Shaping a nanobody against a deazaflavin-dependent oxidoreductase

One isoleucine, on a loop of the target, is touched by all three complementarity-determining regions (CDRs) of our starting nanobody. The target is a nitroreductase family deazaflavin-dependent oxidoreductase from a Chloroflexota bacterium.

Target sequence: MPIPDVVPFYGSVKDQLIAEIREFGHAVTGIYVGRQALVLTTTGARSGEPRVSPLAYSMDDGRYVVTASRGGSPRHPSWYLNLVANPIVTIEVDGQAIRARAIVAAGRERERLWNQHIALHPGIGAYRDMTSREIPVVVLEPIR

Starting nanobody: EVQLVESGGGLVQAGGSLRLSCVASGIDVRGRALAWYRQPPGNERDWVATIDGSRTNYADSVKGRFTVSRDNAKNTLYLQMNSLEPEDTATYYCWDFDFDIWGQGTLVTVSS

Folding the sequences together gives this model.
């Protein structure tokens, strides 16, 4: 994907990243350059309004894997709480919008997926040591 | 509370060097996704450099001249700026992706 001559600025860094993923299928500026990233849309648990989050992902058997690391925060991110309440989500990746079912991984499967994910995104591995909460590993399984 | 405090800016002649520091509190910089941005006078904020784990990325305009790094013991992010040009004149900010917080900025002025 060629980088455009001028990259528009959208007022916030996260909005810029979302716009780049939507426009180009990947980040062209900022923190996710050269990394697998998707746009996750969840339904707000109380409001019912869409909540949009850019996330690093890894792949497992046609499924998209994300982690609720929130930089090692003791609190879960809102998108995680939303998908626990309503597991039907949309992901935007590679120029496509895909409906998916969110499944929180557990046990040995969680550990396997975590290890695969941090091999691709080593910075996320460091966040585990910064919090006592177990960082959720969420599988986003496309719905056909 | 999470804070980021930049320092090290100043007046420098073209061709010179500066090292900027961003001291973090309330978070541990180790492995963390952090970035440098800059805002030239009268312009929008531009991305400069990112560090995430051991990976670094740079805007094309600074690649080969700027280096981002961190010192985990001092909980500090650095931006080493070499071969400075007048176009590098800006207020430089460090930024944390996960908490979406900025430092106060440090002014770099590069004279011709």
């Amino acid at each position: 994907m060629p980088i455009p001559d001028v990259v528009p600025f959208y007022g916030s860094v996260k909005d810029q990243l979302i716009a780049e993923i939507r426009e180009f299928g990947h980040a062209v500026t900022g923190i996710y350059v050269g990394r697998q990233a998707l746009v996750l849309t969840t339904t707000g648990a109380r409001s019912g309004e869409p909540r949009v989050s850019p996330l690093a992902y890894s792949m497992d058997d046609g499924r998209y894997v994300v982690t609720a690391s929130r930089g090692g925060s003791p609190r879960h991110p809102s998108w995680y709480l939303n998908l626990v309440a309503n597991p039907i989500v949309t992901i935007e990746v590679d120029g496509q919008a895909i409906r998916a079912r969110a499944i929180v991984a557990a046990g040995r499967e969680r550990e396997r997926l975590w290890n695969q994910h941090i091999a691709l995104h080593p910075g996320i591995g460091a966040y585990r040591d910064m919090t006592s909460r177990e960082i959720p590993v969420v599988v986003l399984e496309p719905i056909r | 509370e999470v804070q980021l405090v930049e320092s090290g800016g100043g007046l420098v002649q073209a061709g010179g060097s500066l090292r900027l520091s961003c001291v973090a509190s309330g978070i541990d910089v180790r492995g963390r996704a952090l970035a440098w941005y800059r805002q030239p006078p009268g312009n929008e904020r531009d991305w400069v450099a990112t560090i995430d784990g051991s990976r670094t990325n740079y805007a094309d305009s600074v690649k080969g001249r700027f280096t981002v790094s961190r010192d985990n013991a001092k909980n500090t992010l650095y931006l080493q700026m070499n071969s400075l040009e007048p176009e590098d004149t800006a207020t430089y900010y460090c930024w944390d992706f996960d908490f979406d917080i900025w430092g106060q900025g440090t002014l770099v002025t590069v004279s011709s």

Every structure and verdict here comes from computation, with no affinity measured. Numbering is sequential along each chain and follows no antibody scheme.

That isoleucine is target I31, met by binder A33, T50 and F97. Nearby, target R35 pairs with binder D52, while the binder's framework aromatics Y37 and W102 join W95 around target V13. Each step modifies the working design, the best so far.

What happens if we combine G53Y in CDR2 with F97V and D98A in CDR3?

Result: The combination is computed to be unfavorable and is dropped. Binder F97 lay against target K14, L17, I31 and Y32, and binder D98 hydrogen-bonded to target Y127. Shortening both may sacrifice these contacts, but the variant cannot be placed reliably, and no single substitution can be blamed.

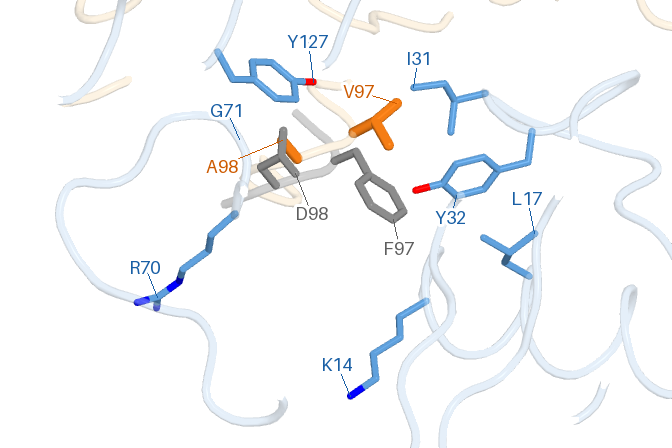
F97V and D98A, with old side chains gray, new ones orange and target residues, including I31, Y32 and Y127, blue. In every panel, a dashed line is a polar contact in that particular model; the description keeps to bonds found in a majority of the models.

What does a single added methyl group, G53A, do?

Result: It is predicted to be beneficial and enters the working design. The glycine only grazed target G123, whereas alanine rests against it, plausibly filling a small gap beside that helix. Binder S54 and R55 gain hydrogen bonds to the target, although binder A33 and N57 lose theirs.

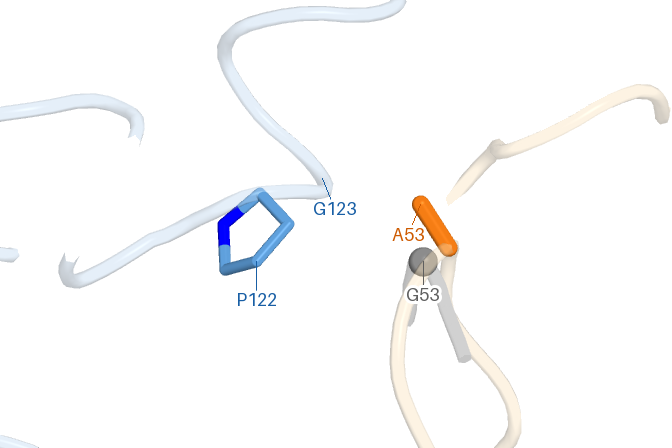
G53A beside target P122 and G123.

How does S54F, next door in CDR2, fare?

Result: The variant is far less likely to bind, by the model, so serine stays. It hydrogen-bonds to target R35 and sits against target P122. Phenylalanine cannot make that bond and may be too bulky, though there is no trustworthy pose to check.

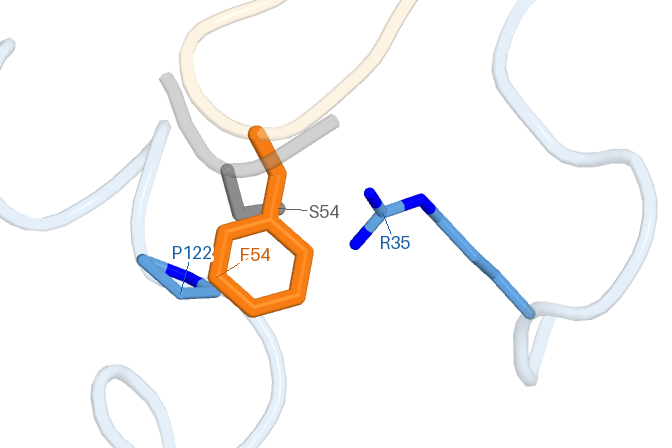
S54F with target R35 and P122.

And if phenylalanine goes into CDR3 instead, as D100F?

Result: This is predicted to be strongly deleterious and is discarded. The aspartate merely brushes target S12 and V13, and the variant's placement is uncertain, so the contacts do not explain the loss.

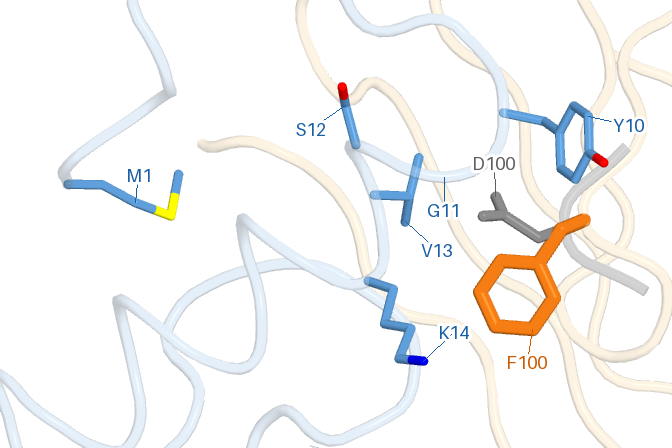
D100F near target S12, V13 and K14.

What about exchanging one ring for another with F97H?

Result: The variant is expected to be a stronger binder and becomes the working design. Phenylalanine touched target K14, I31 and Y32; histidine keeps only I31 as the nanobody shifts. A smaller, more polar ring may permit better seating, but the contacts alone do not account for the gain.

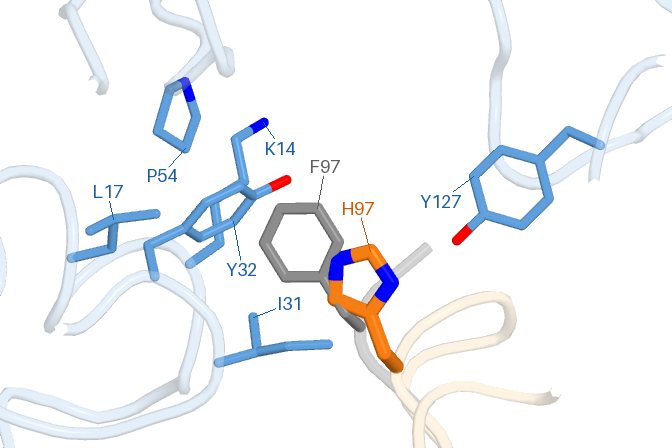
F97H among target K14, I31 and Y32.

Suppose CDR3 takes W95Y, D98E and F99H together. What follows?

Result: The set is computed to be favorable, and all three are carried forward. Binder Y95 meets target V13 as tryptophan did, and position 99 still has no steady partner. The longer E98 trades a hydrogen bond to target Y127 for a salt bridge with target R70 and a hydrogen bond to the backbone of target G71. Binder D52 loses its salt bridge. This step cannot apportion the credit.

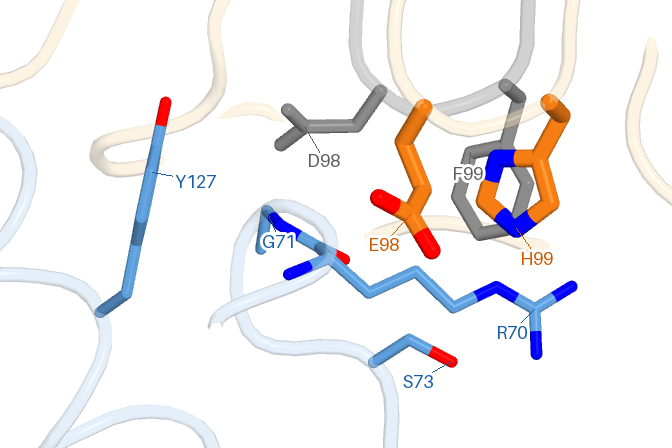
D98E and F99H with target R70, G71 and Y127.

Where do R30G and A33I in CDR1, plus R55K in CDR2, take us?

Result: The variant is expected to be a much weaker binder and is set aside, with no dependable pose. Binder R55 hydrogen-bonds to the backbone of target I31 and V33, which lysine may struggle to reproduce despite sharing its charge. Binder R30 and A33 made only glancing contacts, but their substitutions could also contribute.

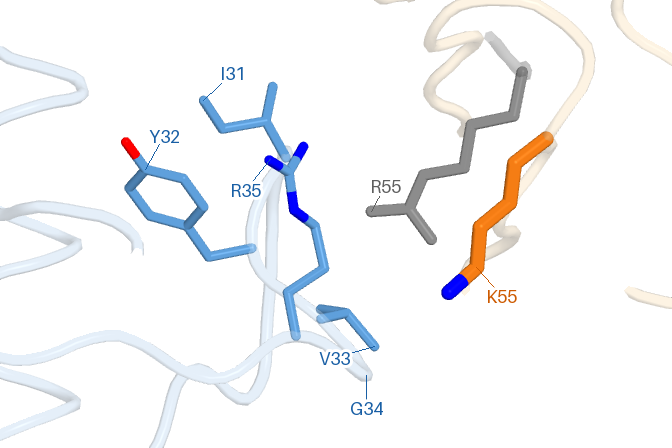
R55K beside target I31, V33 and R35.

How does position 53 respond to lysine, in A53K?

Result: The substitution is computed to be highly unfavorable, and alanine remains. Alanine lies just within reach of target G123 and A126. A long, charged chain probably fits poorly against this helix, though the model cannot settle on a pose.

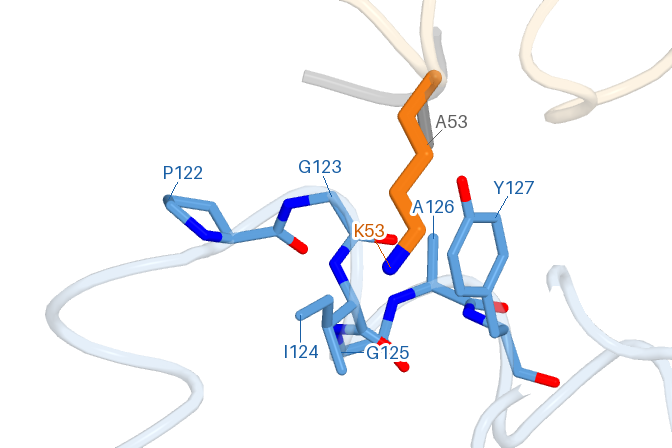
A53K laid onto the earlier design's pose, near target G123 and A126.

What would you expect from G31R in CDR1?

Result: It is predicted to be neutral and is not kept. Where glycine skimmed target Y127 and M130, arginine forms a salt bridge with target D129. Meanwhile binder E98 loses its bridge to target R70 and bonds to target Y127, so the changes may cancel.

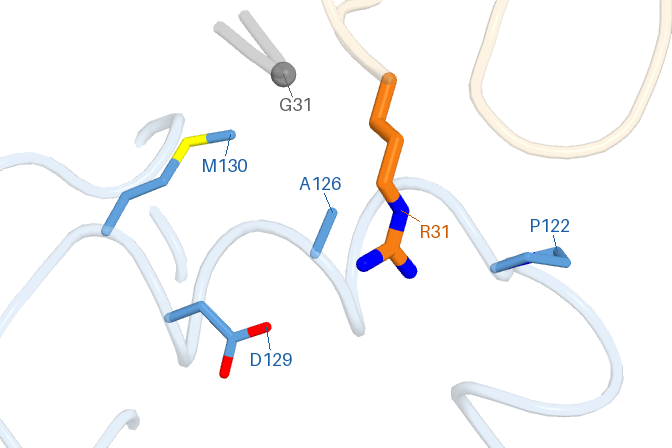
G31R with target D129 and M130.

What comes of three aliphatic substitutions, A53L, S54I and Y95L?

Result: Binding becomes far less likely, by the model, and none is retained. Binder L53 still scarcely reaches target G123, and L95 still meets target V13, though binder Y37 loses that contact. Binder I54 keeps target P122 but lacks serine's hydrogen bonds to target R35 and G123, one plausible cost among several.

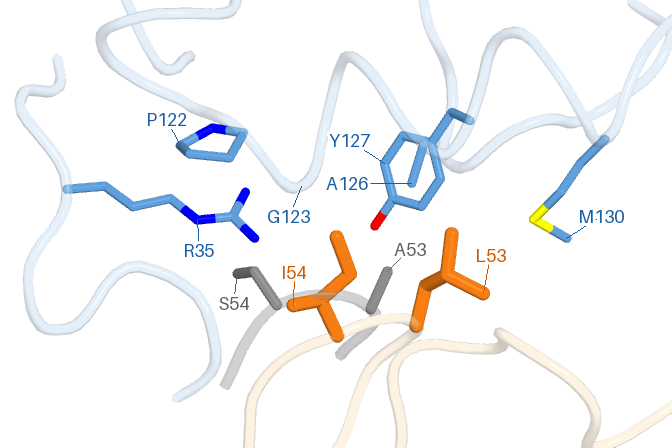
S54I and A53L near target R35, P122 and G123.

How about A33M alone, in CDR1?

Result: It is predicted to be strongly deleterious, so alanine stays. Alanine lightly touched target I31 and Y127, while methionine presses on target I31, Y32 and R35. The nanobody moves, and binder S54 and R55 lose hydrogen bonds to target R35 and I31, respectively. The added bulk appears to unseat CDR2.

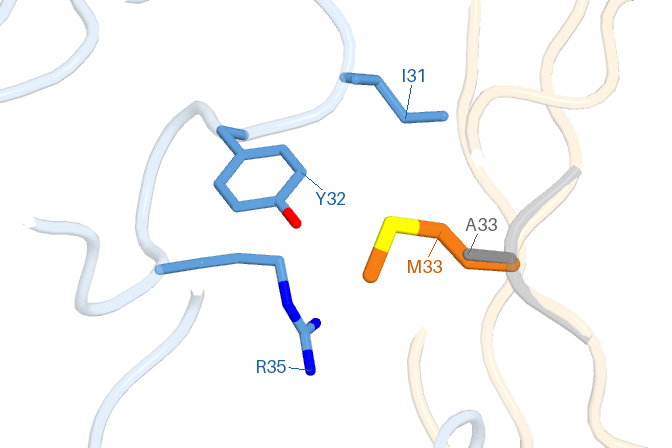
A33M with target I31, Y32 and R35, the old binder laid onto the new pose.

What is the effect of removing a CDR1 charge with D28N?

Result: The change is predicted to be neutral and is left behind. Neither residue holds a steady target contact, which fits. Binder E98 again loses its salt bridge to target R70, suggesting that this bridge is worth little.

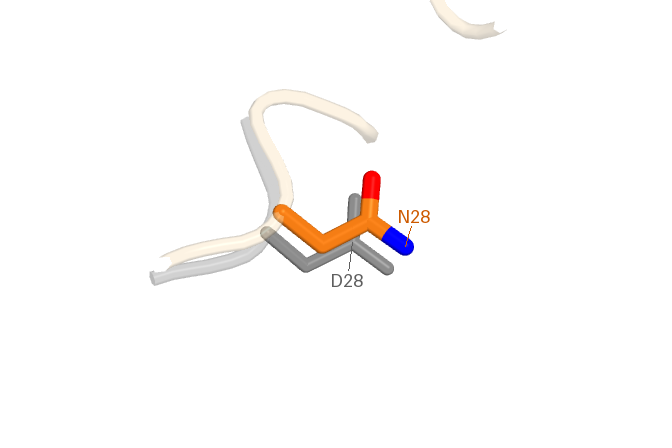
D28N, with no target residue close enough to draw.

And Y95H, at the base of CDR3?

Result: The variant is about as likely to bind, by the model, and tyrosine remains. Both rings lie against target V13, which seems undemanding about the ring it meets here.

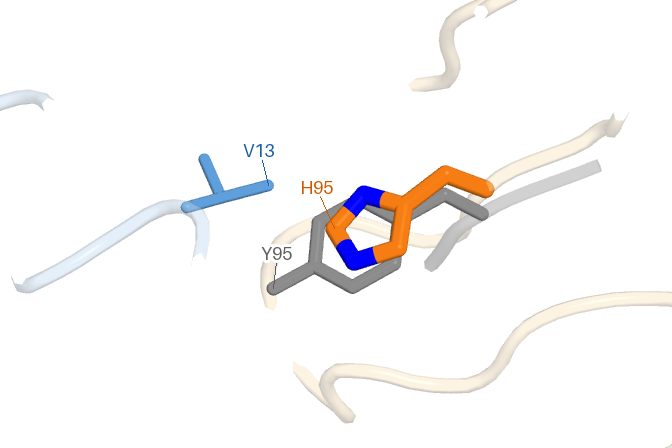
Y95H beside target V13.

What if all three CDRs change at once, through R32K, S54R and E98D?

Result: The trio is computed to be highly unfavorable and is dropped. In an altered pose, binder K32 leans on target M130, which arginine only grazed, and binder D98 exchanges target R70 for Y127. Binder R54 loses serine's hydrogen bonds and may be repelled by target R35, though its effect is not isolated.

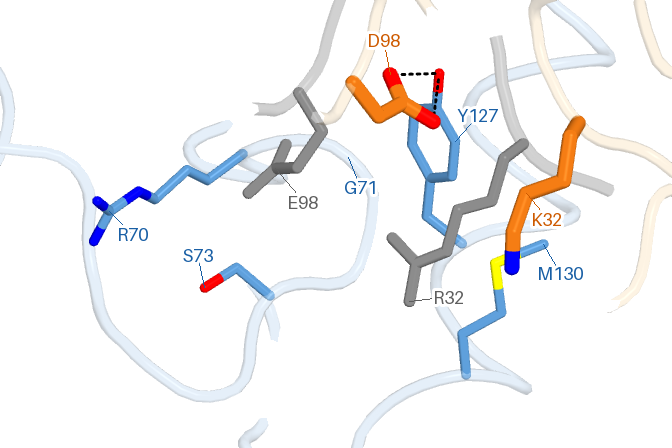
E98D and R32K with target R70, G71, Y127 and M130.

How does R55I in CDR2 turn out?

Result: The variant is expected to be a weaker binder, so arginine stays. Isoleucine removes a positive charge near target R35, but also the bonds to the target backbone, and finds no lasting contact itself. The pose changes and binder S54 loses its hold on target R35 and P122. Arginine's hydrogen bonds apparently outweigh the repulsion.

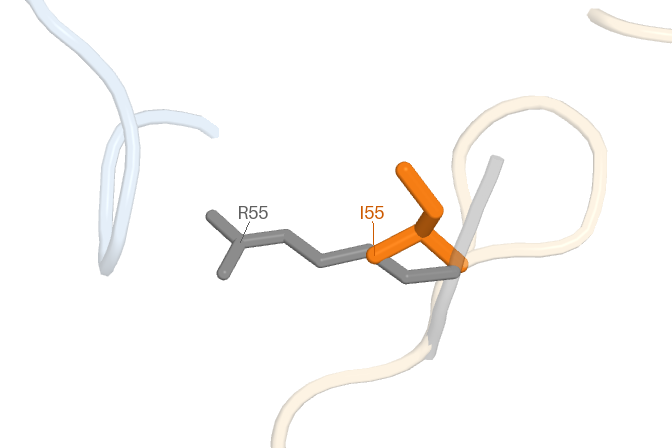
R55I, the old binder laid onto the new pose, with no target residue close enough to draw.

What does leucine do at position 33, in A33L?

Result: It is predicted to be deleterious and is not adopted. Like methionine, it replaces alanine's light touch with packing against target I31, Y32 and R35, while the nanobody shifts and binder S54 loses contacts. Local gains again seem to cost the fit elsewhere.

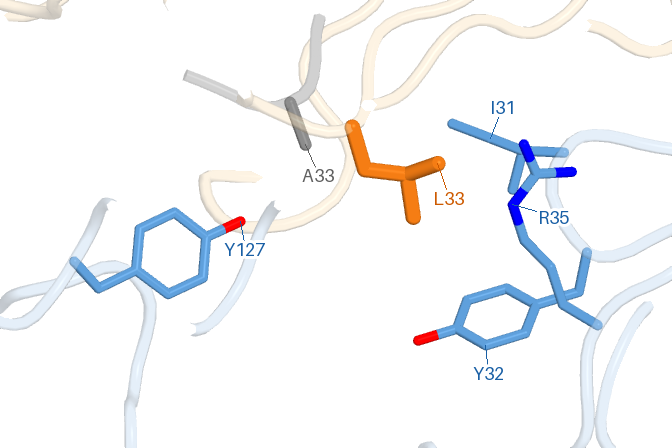
A33L among target I31, Y32, R35 and Y127.

What happens with E98D on its own?

Result: It is computed to be favorable and joins the working design. Aspartate gives up the salt bridge to target R70 and the bond to target G71, but lies against G71 and Y127 and hydrogen-bonds to the latter. The shorter acid seems to fit better. By inference, the earlier CDR3 gain came from W95Y, F99H or both, and the loss alongside R32K and S54R came from one or both of those.

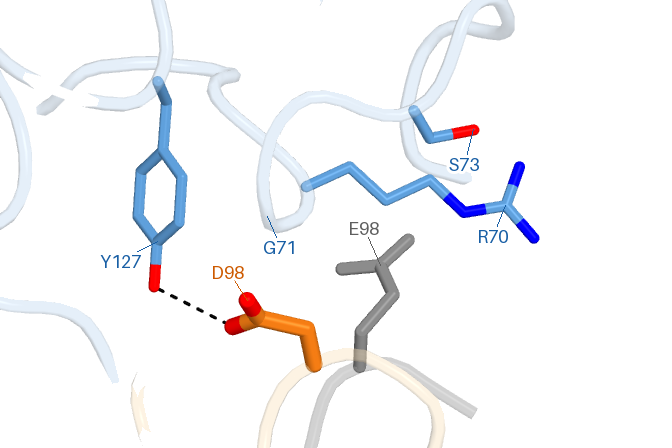
E98D with target R70, G71 and Y127.

This is the best design overall, carrying G53A, W95Y, F97H and F99H. Its interface is modelled with confidence, and it is expected to be a much stronger binder than the start.

Final nanobody: EVQLVESGGGLVQAGGSLRLSCVASGIDVRGRALAWYRQPPGNERDWVATIDASRTNYADSVKGRFTVSRDNAKNTLYLQMNSLEPEDTATYYCYDHDHDIWGQGTLVTVSS

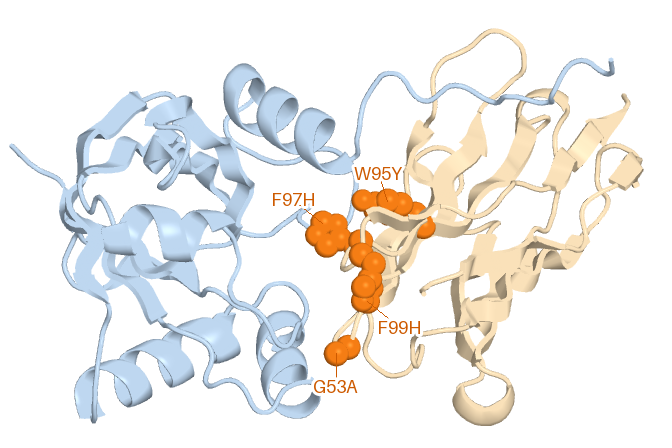
The final complex, with the target pale blue, the binder pale orange and side chains that differ from the start as orange spheres.

So what does this target want? The predictions favor covering its hydrophobic residues: binder A33, T50 and H97 on target I31, binder W47 on target V33 and its loop, and binder Y37, W102 and a ring at 95 on target V13. Histidine is preferred to phenylalanine at 97. They also favor specific hydrogen bonds: serine at 54 to target R35, arginine at 55 to the backbone of target I31 and V33, and aspartate at 98 to target Y127, with binder R32 bonding to the backbone of target G71.

Alanine is the favored size at binder positions 33 and 53. The predictions argue against larger side chains there or at 54, against replacing binder R55, and against phenylalanine at 100. An extra contact or salt bridge is no guarantee of a predicted gain, especially when CDR2 loses its hydrogen bonds in exchange.